Researcher: The target is a DH domain-containing protein from Alteromonadales: MSEKIQWQPISMLPLLVQMVEEVHSSTQQQTLNLEKAKGNPFLFSACELIRTERAYQEQLGSLSLFQQQCERWLAEDIQPENEVMVMDTLERLLEMDIMTKTVLTQLKSFVGT

The starting nanobody is: QVQLQESGGGLVQPGGSLRLSCAASGFTFSSYAMYWVRQAPEKGLEWVSTISADGGTTYYKDSVKGRFTVSRDNAKNTLYLQMNSLKPEDAAQYYCAKGSGFGGSAAKIFFDGPYRGQGTQVTVSS

Computed backbone of the complex, before any changes:
Amino acid sequence: MSEKIQWQPISMLPLLVQMVEEVHSSTQQQTLNLEKAKGNPFLFSACELIRTERAYQEQLGSLSLFQQQCERWLAEDIQPENEVMVMDTLERLLEMDIMTKTVLTQLKSFVGT
Amino acid sequence: QVQLQESGGGLVQPGGSLRLSCAASGFTFSSYAMYWVRQAPEKGLEWVSTISADGGTTYYKDSVKGRFTVSRDNAKNTLYLQMNSLKPEDAAQYYCAKGSGFGGSAAKIFFDGPYRGQGTQVTVSS
């Protein structure tokens, strides 16, 4: 336990949005790649699958921290334009949590073969 | 170990120019997006600009668009910020920071700031 999170000011919102978009795009591509690979269980080595699983489990933690940051900003007295952007980002983060769990489930189908 | 060293700050009149540099070592510089943040006295950190790993895509805070240009030289492991038409509100300590690489580490980069340098002071006299 026990890392103390240094929560960031609203002026860092544009960077958080850019990072979220980068993660969203890469996760979306990963779900597509794994769906296309369905039925070809020999495409990935065990080492590749394990590394990928670890990366996406770590991603769940990152998404949770970004979600908490966004919730903290909404509890502050922030400008309406930032409030809209934060709310949109929260919706994206919830979608990405589902997408990330989908990747993890897809990866399990390759390990069983 | 990751090291970032900012330089090029100074004292300038409004309307003047400065070029900041950030020397990077201890990581594969060309694999990471890089960004500039700044902090004025008694204010929080503020994002200024981002540049993609290959240098092909740049982003700017609205108030600096058209005045600031971020660039990088991946052969020299160096990040730059050209600042033109400087205003008093641009006065701050400027830091470079290493962006996230492969996806799982994004929150560590955003919250831990372990790759932020010591900064360089930009002062704009009135």

Modeller: All the structures and outcomes here are computed predictions, and none is a measurement.

Researcher: The first candidate is G103T, in the binder's CDR3 loop, where the glycine only grazes target Q59. How does it rank?

Modeller: It ranks worse, so the start remains the baseline. No reliable binding pose emerges. Threonine's branched side chain may restrict a backbone shape that glycine allows.

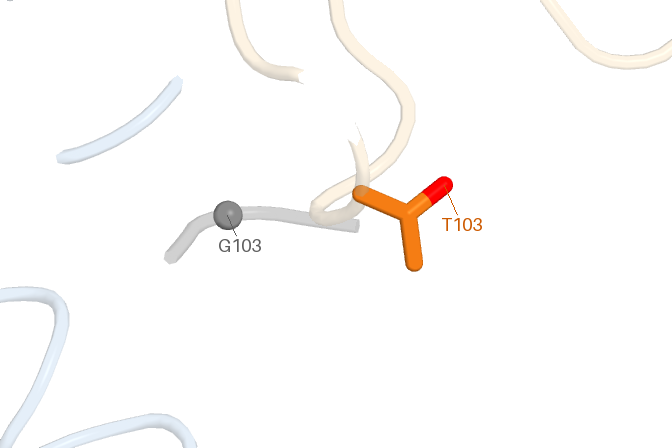
G103T laid onto the earlier pose, with the old side chain gray and the new orange; target residues, otherwise blue, are too distant to be drawn. These views use one predicted model apiece and draw its polar contacts as dashes; the text counts only contacts that most of the models share.

Researcher: What about G113L? This CDR3 glycine has no consistent contact with the target.

Modeller: That is a large predicted gain, and it becomes the baseline. The L113 backbone hydrogen-bonds to target Q8, and binder Y115 now rests against and hydrogen-bonds to target Q6, though binder Y59 leaves target Q18. Leucine may steady this end of the loop, positioning it for those bonds.

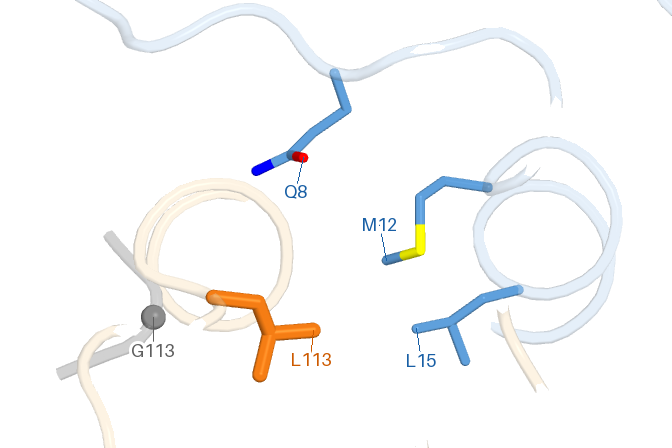
G113L with target Q8, M12 and L15.

Researcher: In CDR3, the G104 backbone hydrogen-bonds to target S62. What does G104H do?

Modeller: It comes out far behind the baseline in the prediction, with no dependable placement on the target. The loop approaches the target helix closely here, and probably cannot fit a ring while keeping its shape.

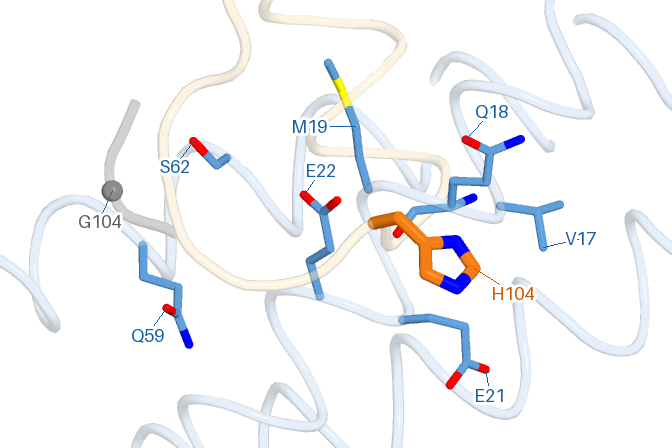
G104H laid onto the earlier pose, with target residues including Q18, M19, Q59 and S62.

Researcher: F110, also in CDR3, nestles among target Q8, M12, L15, L16, M19 and F66. How does F110M fare?

Modeller: It ranks far worse, and its pose is uncertain. Methionine is hydrophobic too, but a flexible chain likely fills this greasy pocket less well than a flat, rigid ring.

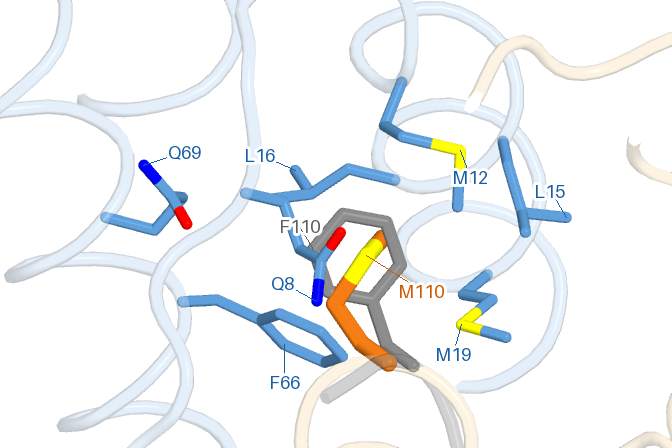
F110M amid target Q8, M12, L15, L16, M19, F66 and Q69.

Researcher: And L113H, replacing the leucine whose backbone bonds to target Q8?

Modeller: That is expected to be a weaker binder, so leucine stays. Histidine also hydrogen-bonds to target Q8, and binder Y59 returns to target Q18. However, binder Y115 loses its bond to target Q6, and binder F102 leaves target A55 and Y56, suggesting a shift across the loop.

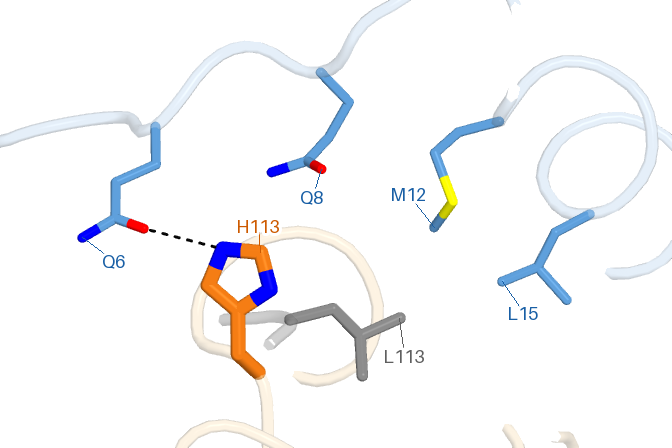
L113H with target Q6, Q8, M12 and L15.

Researcher: A107 in CDR3 lies against target S62, L65 and F66, with a backbone hydrogen bond to that serine. What happens with A107V?

Modeller: The result is a large predicted loss, without a trustworthy pose. Alanine seems to fit snugly against the helix, leaving little space for valine's extra bulk.

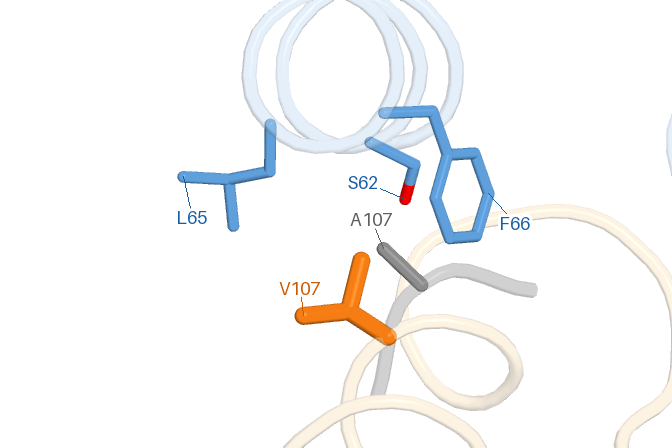
A107V beside target S62, L65 and F66.

Researcher: Over in CDR2, T50 touches and hydrogen-bonds to target Q18. What about T50L?

Modeller: It ranks far worse, and the complex cannot be modelled with confidence. Leucine has no hydroxyl, so it probably deprives the glutamine of a polar partner while also crowding it.

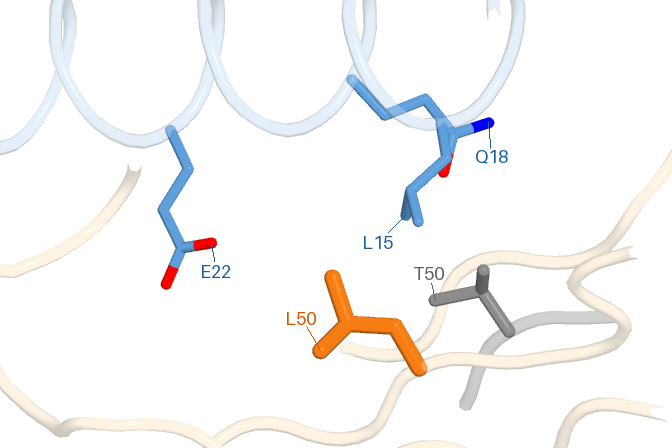
T50L with target L15, Q18 and E22.

Researcher: F110W changes the binder's ring in the pocket around target M12, L15, L16, M19 and F66. Where does it land?

Modeller: Behind the baseline in the prediction. Tryptophan keeps those neighbours, reaches target W73, and hydrogen-bonds to target Q69 and, through its backbone, Q8. But binder F111 loses contact with target Q8, F66 and Q69. The larger ring appears to gain its contacts at its neighbour's expense.

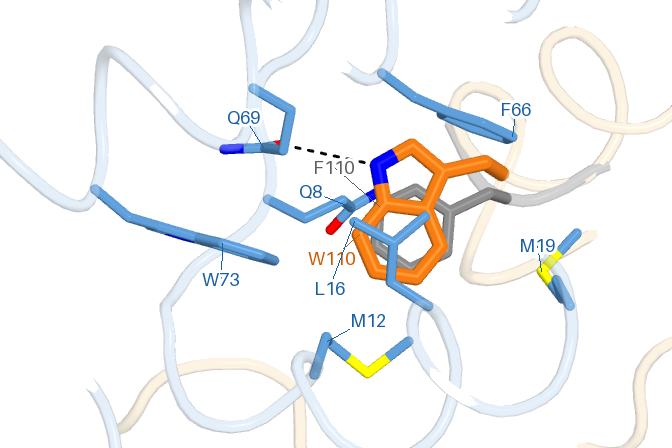
F110W with target residues including Q8, F66, Q69 and W73.

Researcher: S105 in CDR3 only brushes target S62. How does S105G compare?

Modeller: It ranks better and joins G113L in the baseline. Glycine also just brushes that serine, so the contacts don't explain the gain. Perhaps it lets the loop turn with less strain.

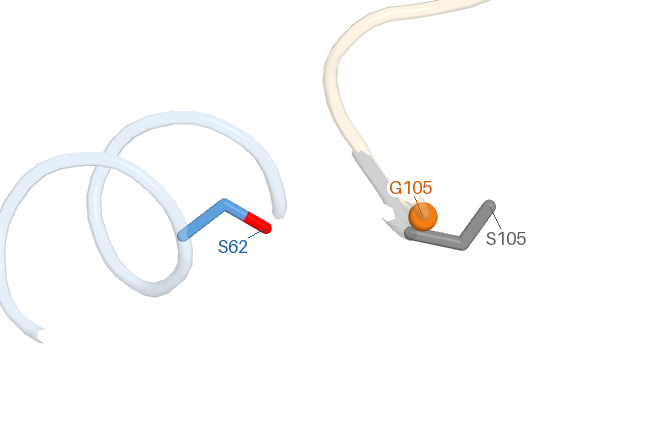
S105G near target S62.

Researcher: F102Y/I109V pairs two CDR3 changes. F102 leans on target A55 and Y56, and I109 on target M19. What is the outcome?

Modeller: The pair comes out ahead in the prediction, and both are carried forward. Y102 keeps target A55, leaves Y56 and hydrogen-bonds to target E58, while V109 still meets target M19. Binder Y59 picks up target Q18, and binder F110 reaches target W73. A hydroxyl facing a carboxylate plausibly helps, but neither change can be credited alone.

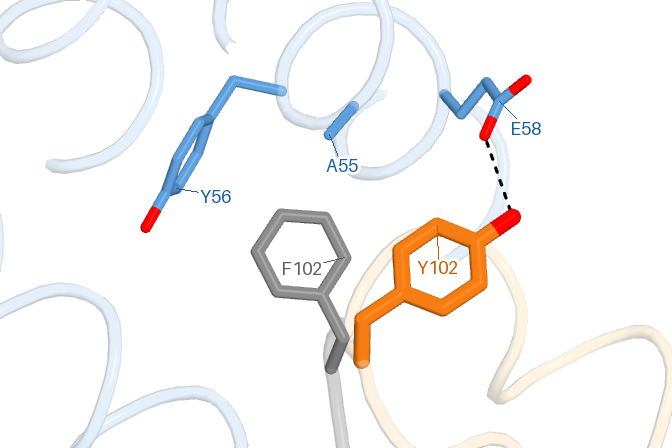
F102Y with target A55, Y56 and E58.

Researcher: In this baseline, binder L113 touches target M12 as well as bonding to target Q8 through its backbone. What does L113H do here?

Modeller: Here it brings a large predicted loss. Histidine scarcely reaches target Q8, and the backbone bonds from binder G103 to target S62 and binder F110 to target Q8 disappear. Both histidine candidates suggest that a nonpolar leucine supports the loop's arrangement better.

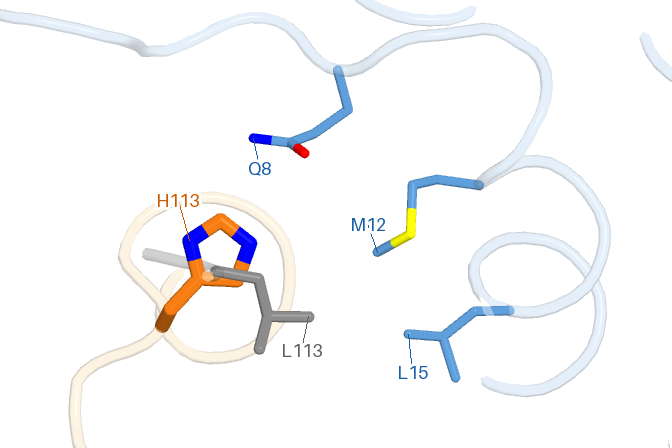
L113H beside target Q8, M12 and L15.

Researcher: Binder F110 now has its hydrophobic pocket, including target W73, plus a backbone bond to target Q8. What about F110E?

Modeller: It is expected to be a far weaker binder, and no convincing pose is found. Burying a negative charge among methionines and leucines likely strips away water without offering a compensating partner.

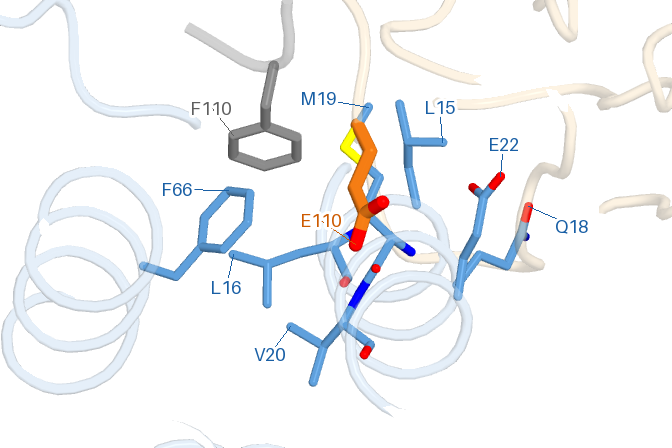
F110E laid onto the earlier pose, with target residues including L15, L16, M19 and F66.

Researcher: A106 in CDR3 sits against target F66. How does A106W do?

Modeller: It ranks far worse. Tryptophan spreads across target V23, Q59, S62, L63 and F66, hydrogen-bonding to Q59 and, by its backbone, S62. Binder G104 also gains a backbone bond to target Q59. Yet binder Y102 and G103 lose their bonds to target E58 and S62, and binder V109 leaves target M19. The bulk probably forces the loop out of a better fit.

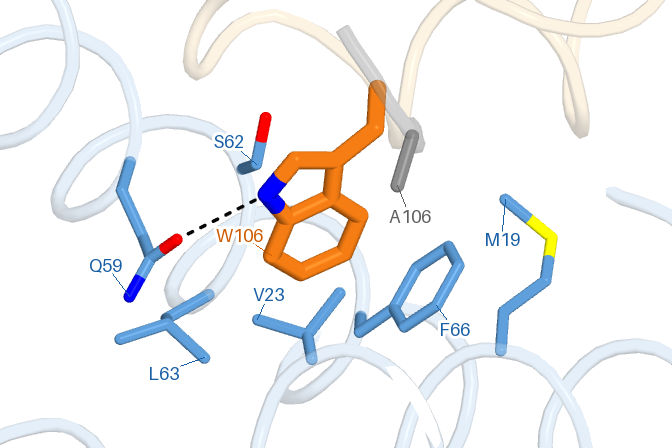
A106W with target M19, V23, Q59, S62, L63 and F66.

Researcher: And G104W, at the binder glycine whose backbone bonds to target S62?

Modeller: The prediction puts it far behind. Tryptophan retains that bond and contacts target A55, E58 and Q59, but binder G103 and A107 lose their bonds to target S62, as does binder Y102 to target E58. Making room for the ring seems to distort the turn.

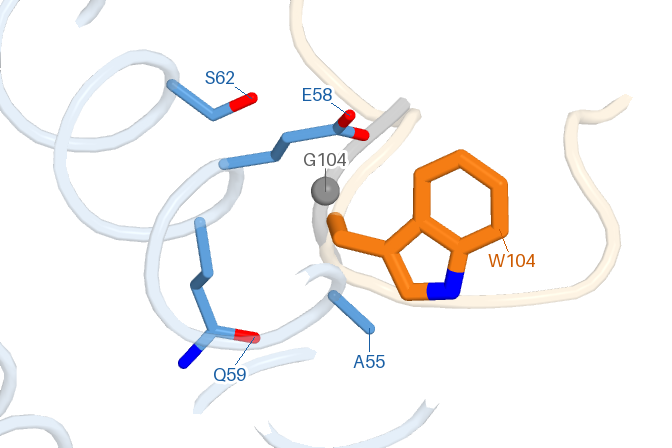
G104W with target A55, E58, Q59 and S62.

Researcher: G104Q puts a flexible, polar side chain at that same spot by target S62. How does it rank?

Modeller: Far worse than the baseline. Glutamine touches target A55, but its backbone no longer bonds to target S62. Binder Y102, A107 and F110 lose their bonds to target E58, S62 and Q8, respectively. With histidine, tryptophan and glutamine all behind, this position likely depends on glycine's small size or backbone freedom.

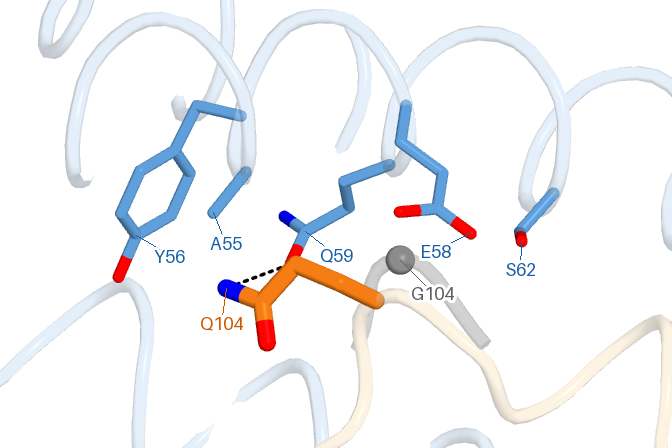
G104Q with target A55, Y56, E58, Q59 and S62.

Researcher: Next door, the baseline's G103 also has a backbone bond to target S62. What does G103L give?

Modeller: A large predicted loss. Leucine meets target Y56 but gives up that bond, while binder A107 and Y102 lose theirs to target S62 and E58. As with threonine, a side chain here probably disfavours the turn's shape.

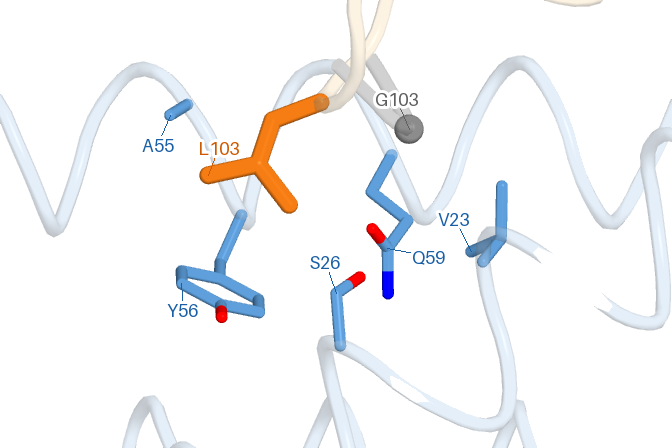
G103L with target V23, S26, A55, Y56 and Q59.

Researcher: Which candidate ranks best overall?

Modeller: The one carrying F102Y/S105G/I109V/G113L, which ranks far better than the start and has a confidently predicted interface. Its sequence is: QVQLQESGGGLVQPGGSLRLSCAASGFTFSSYAMYWVRQAPEKGLEWVSTISADGGTTYYKDSVKGRFTVSRDNAKNTLYLQMNSLKPEDAAQYYCAKGSGYGGGAAKVFFDLPYRGQGTQVTVSS

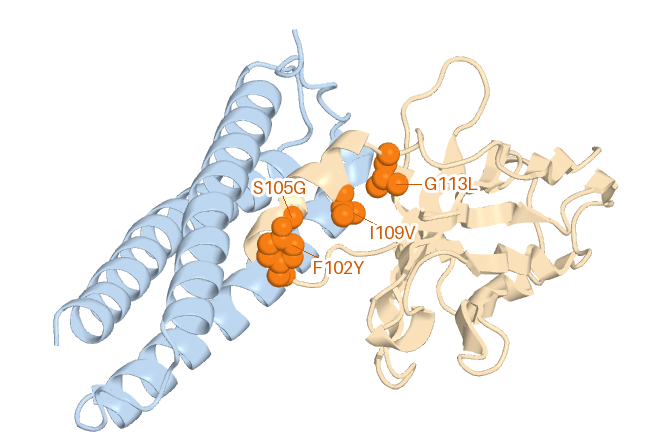
The whole final complex, with the target pale blue, the binder pale orange and side chains that differ from the start as orange spheres.

Researcher: So what does this target want from a binder?

Modeller: The predictions favor a hydrophobic anchor beside a compact CDR3 turn. Binder F110 fills the pocket around target M12, L15, L16, M19 and F66, outranking methionine, tryptophan and glutamate, while binder F111 covers the neighbouring patch, including target I5, W7 and L65. Glycines at binder 103 to 105 and alanines at 106 and 107 suit the turn, whose backbone bonds to target S62.

Leucine is favored at binder 113, near target Q8 and M12, as is the binder pair Y102 and V109, facing target E58 and M19. Outside CDR3, binder T50 supplies a small polar partner for target Q18. Binder Y35, V37, L45 and W47 line that same helix, though no candidate varies them.

The predictions argue against charge in the pocket, histidine at 113, leucine at 50 and added bulk in the turn, where new contacts tend to cost the loop its existing hydrogen bonds.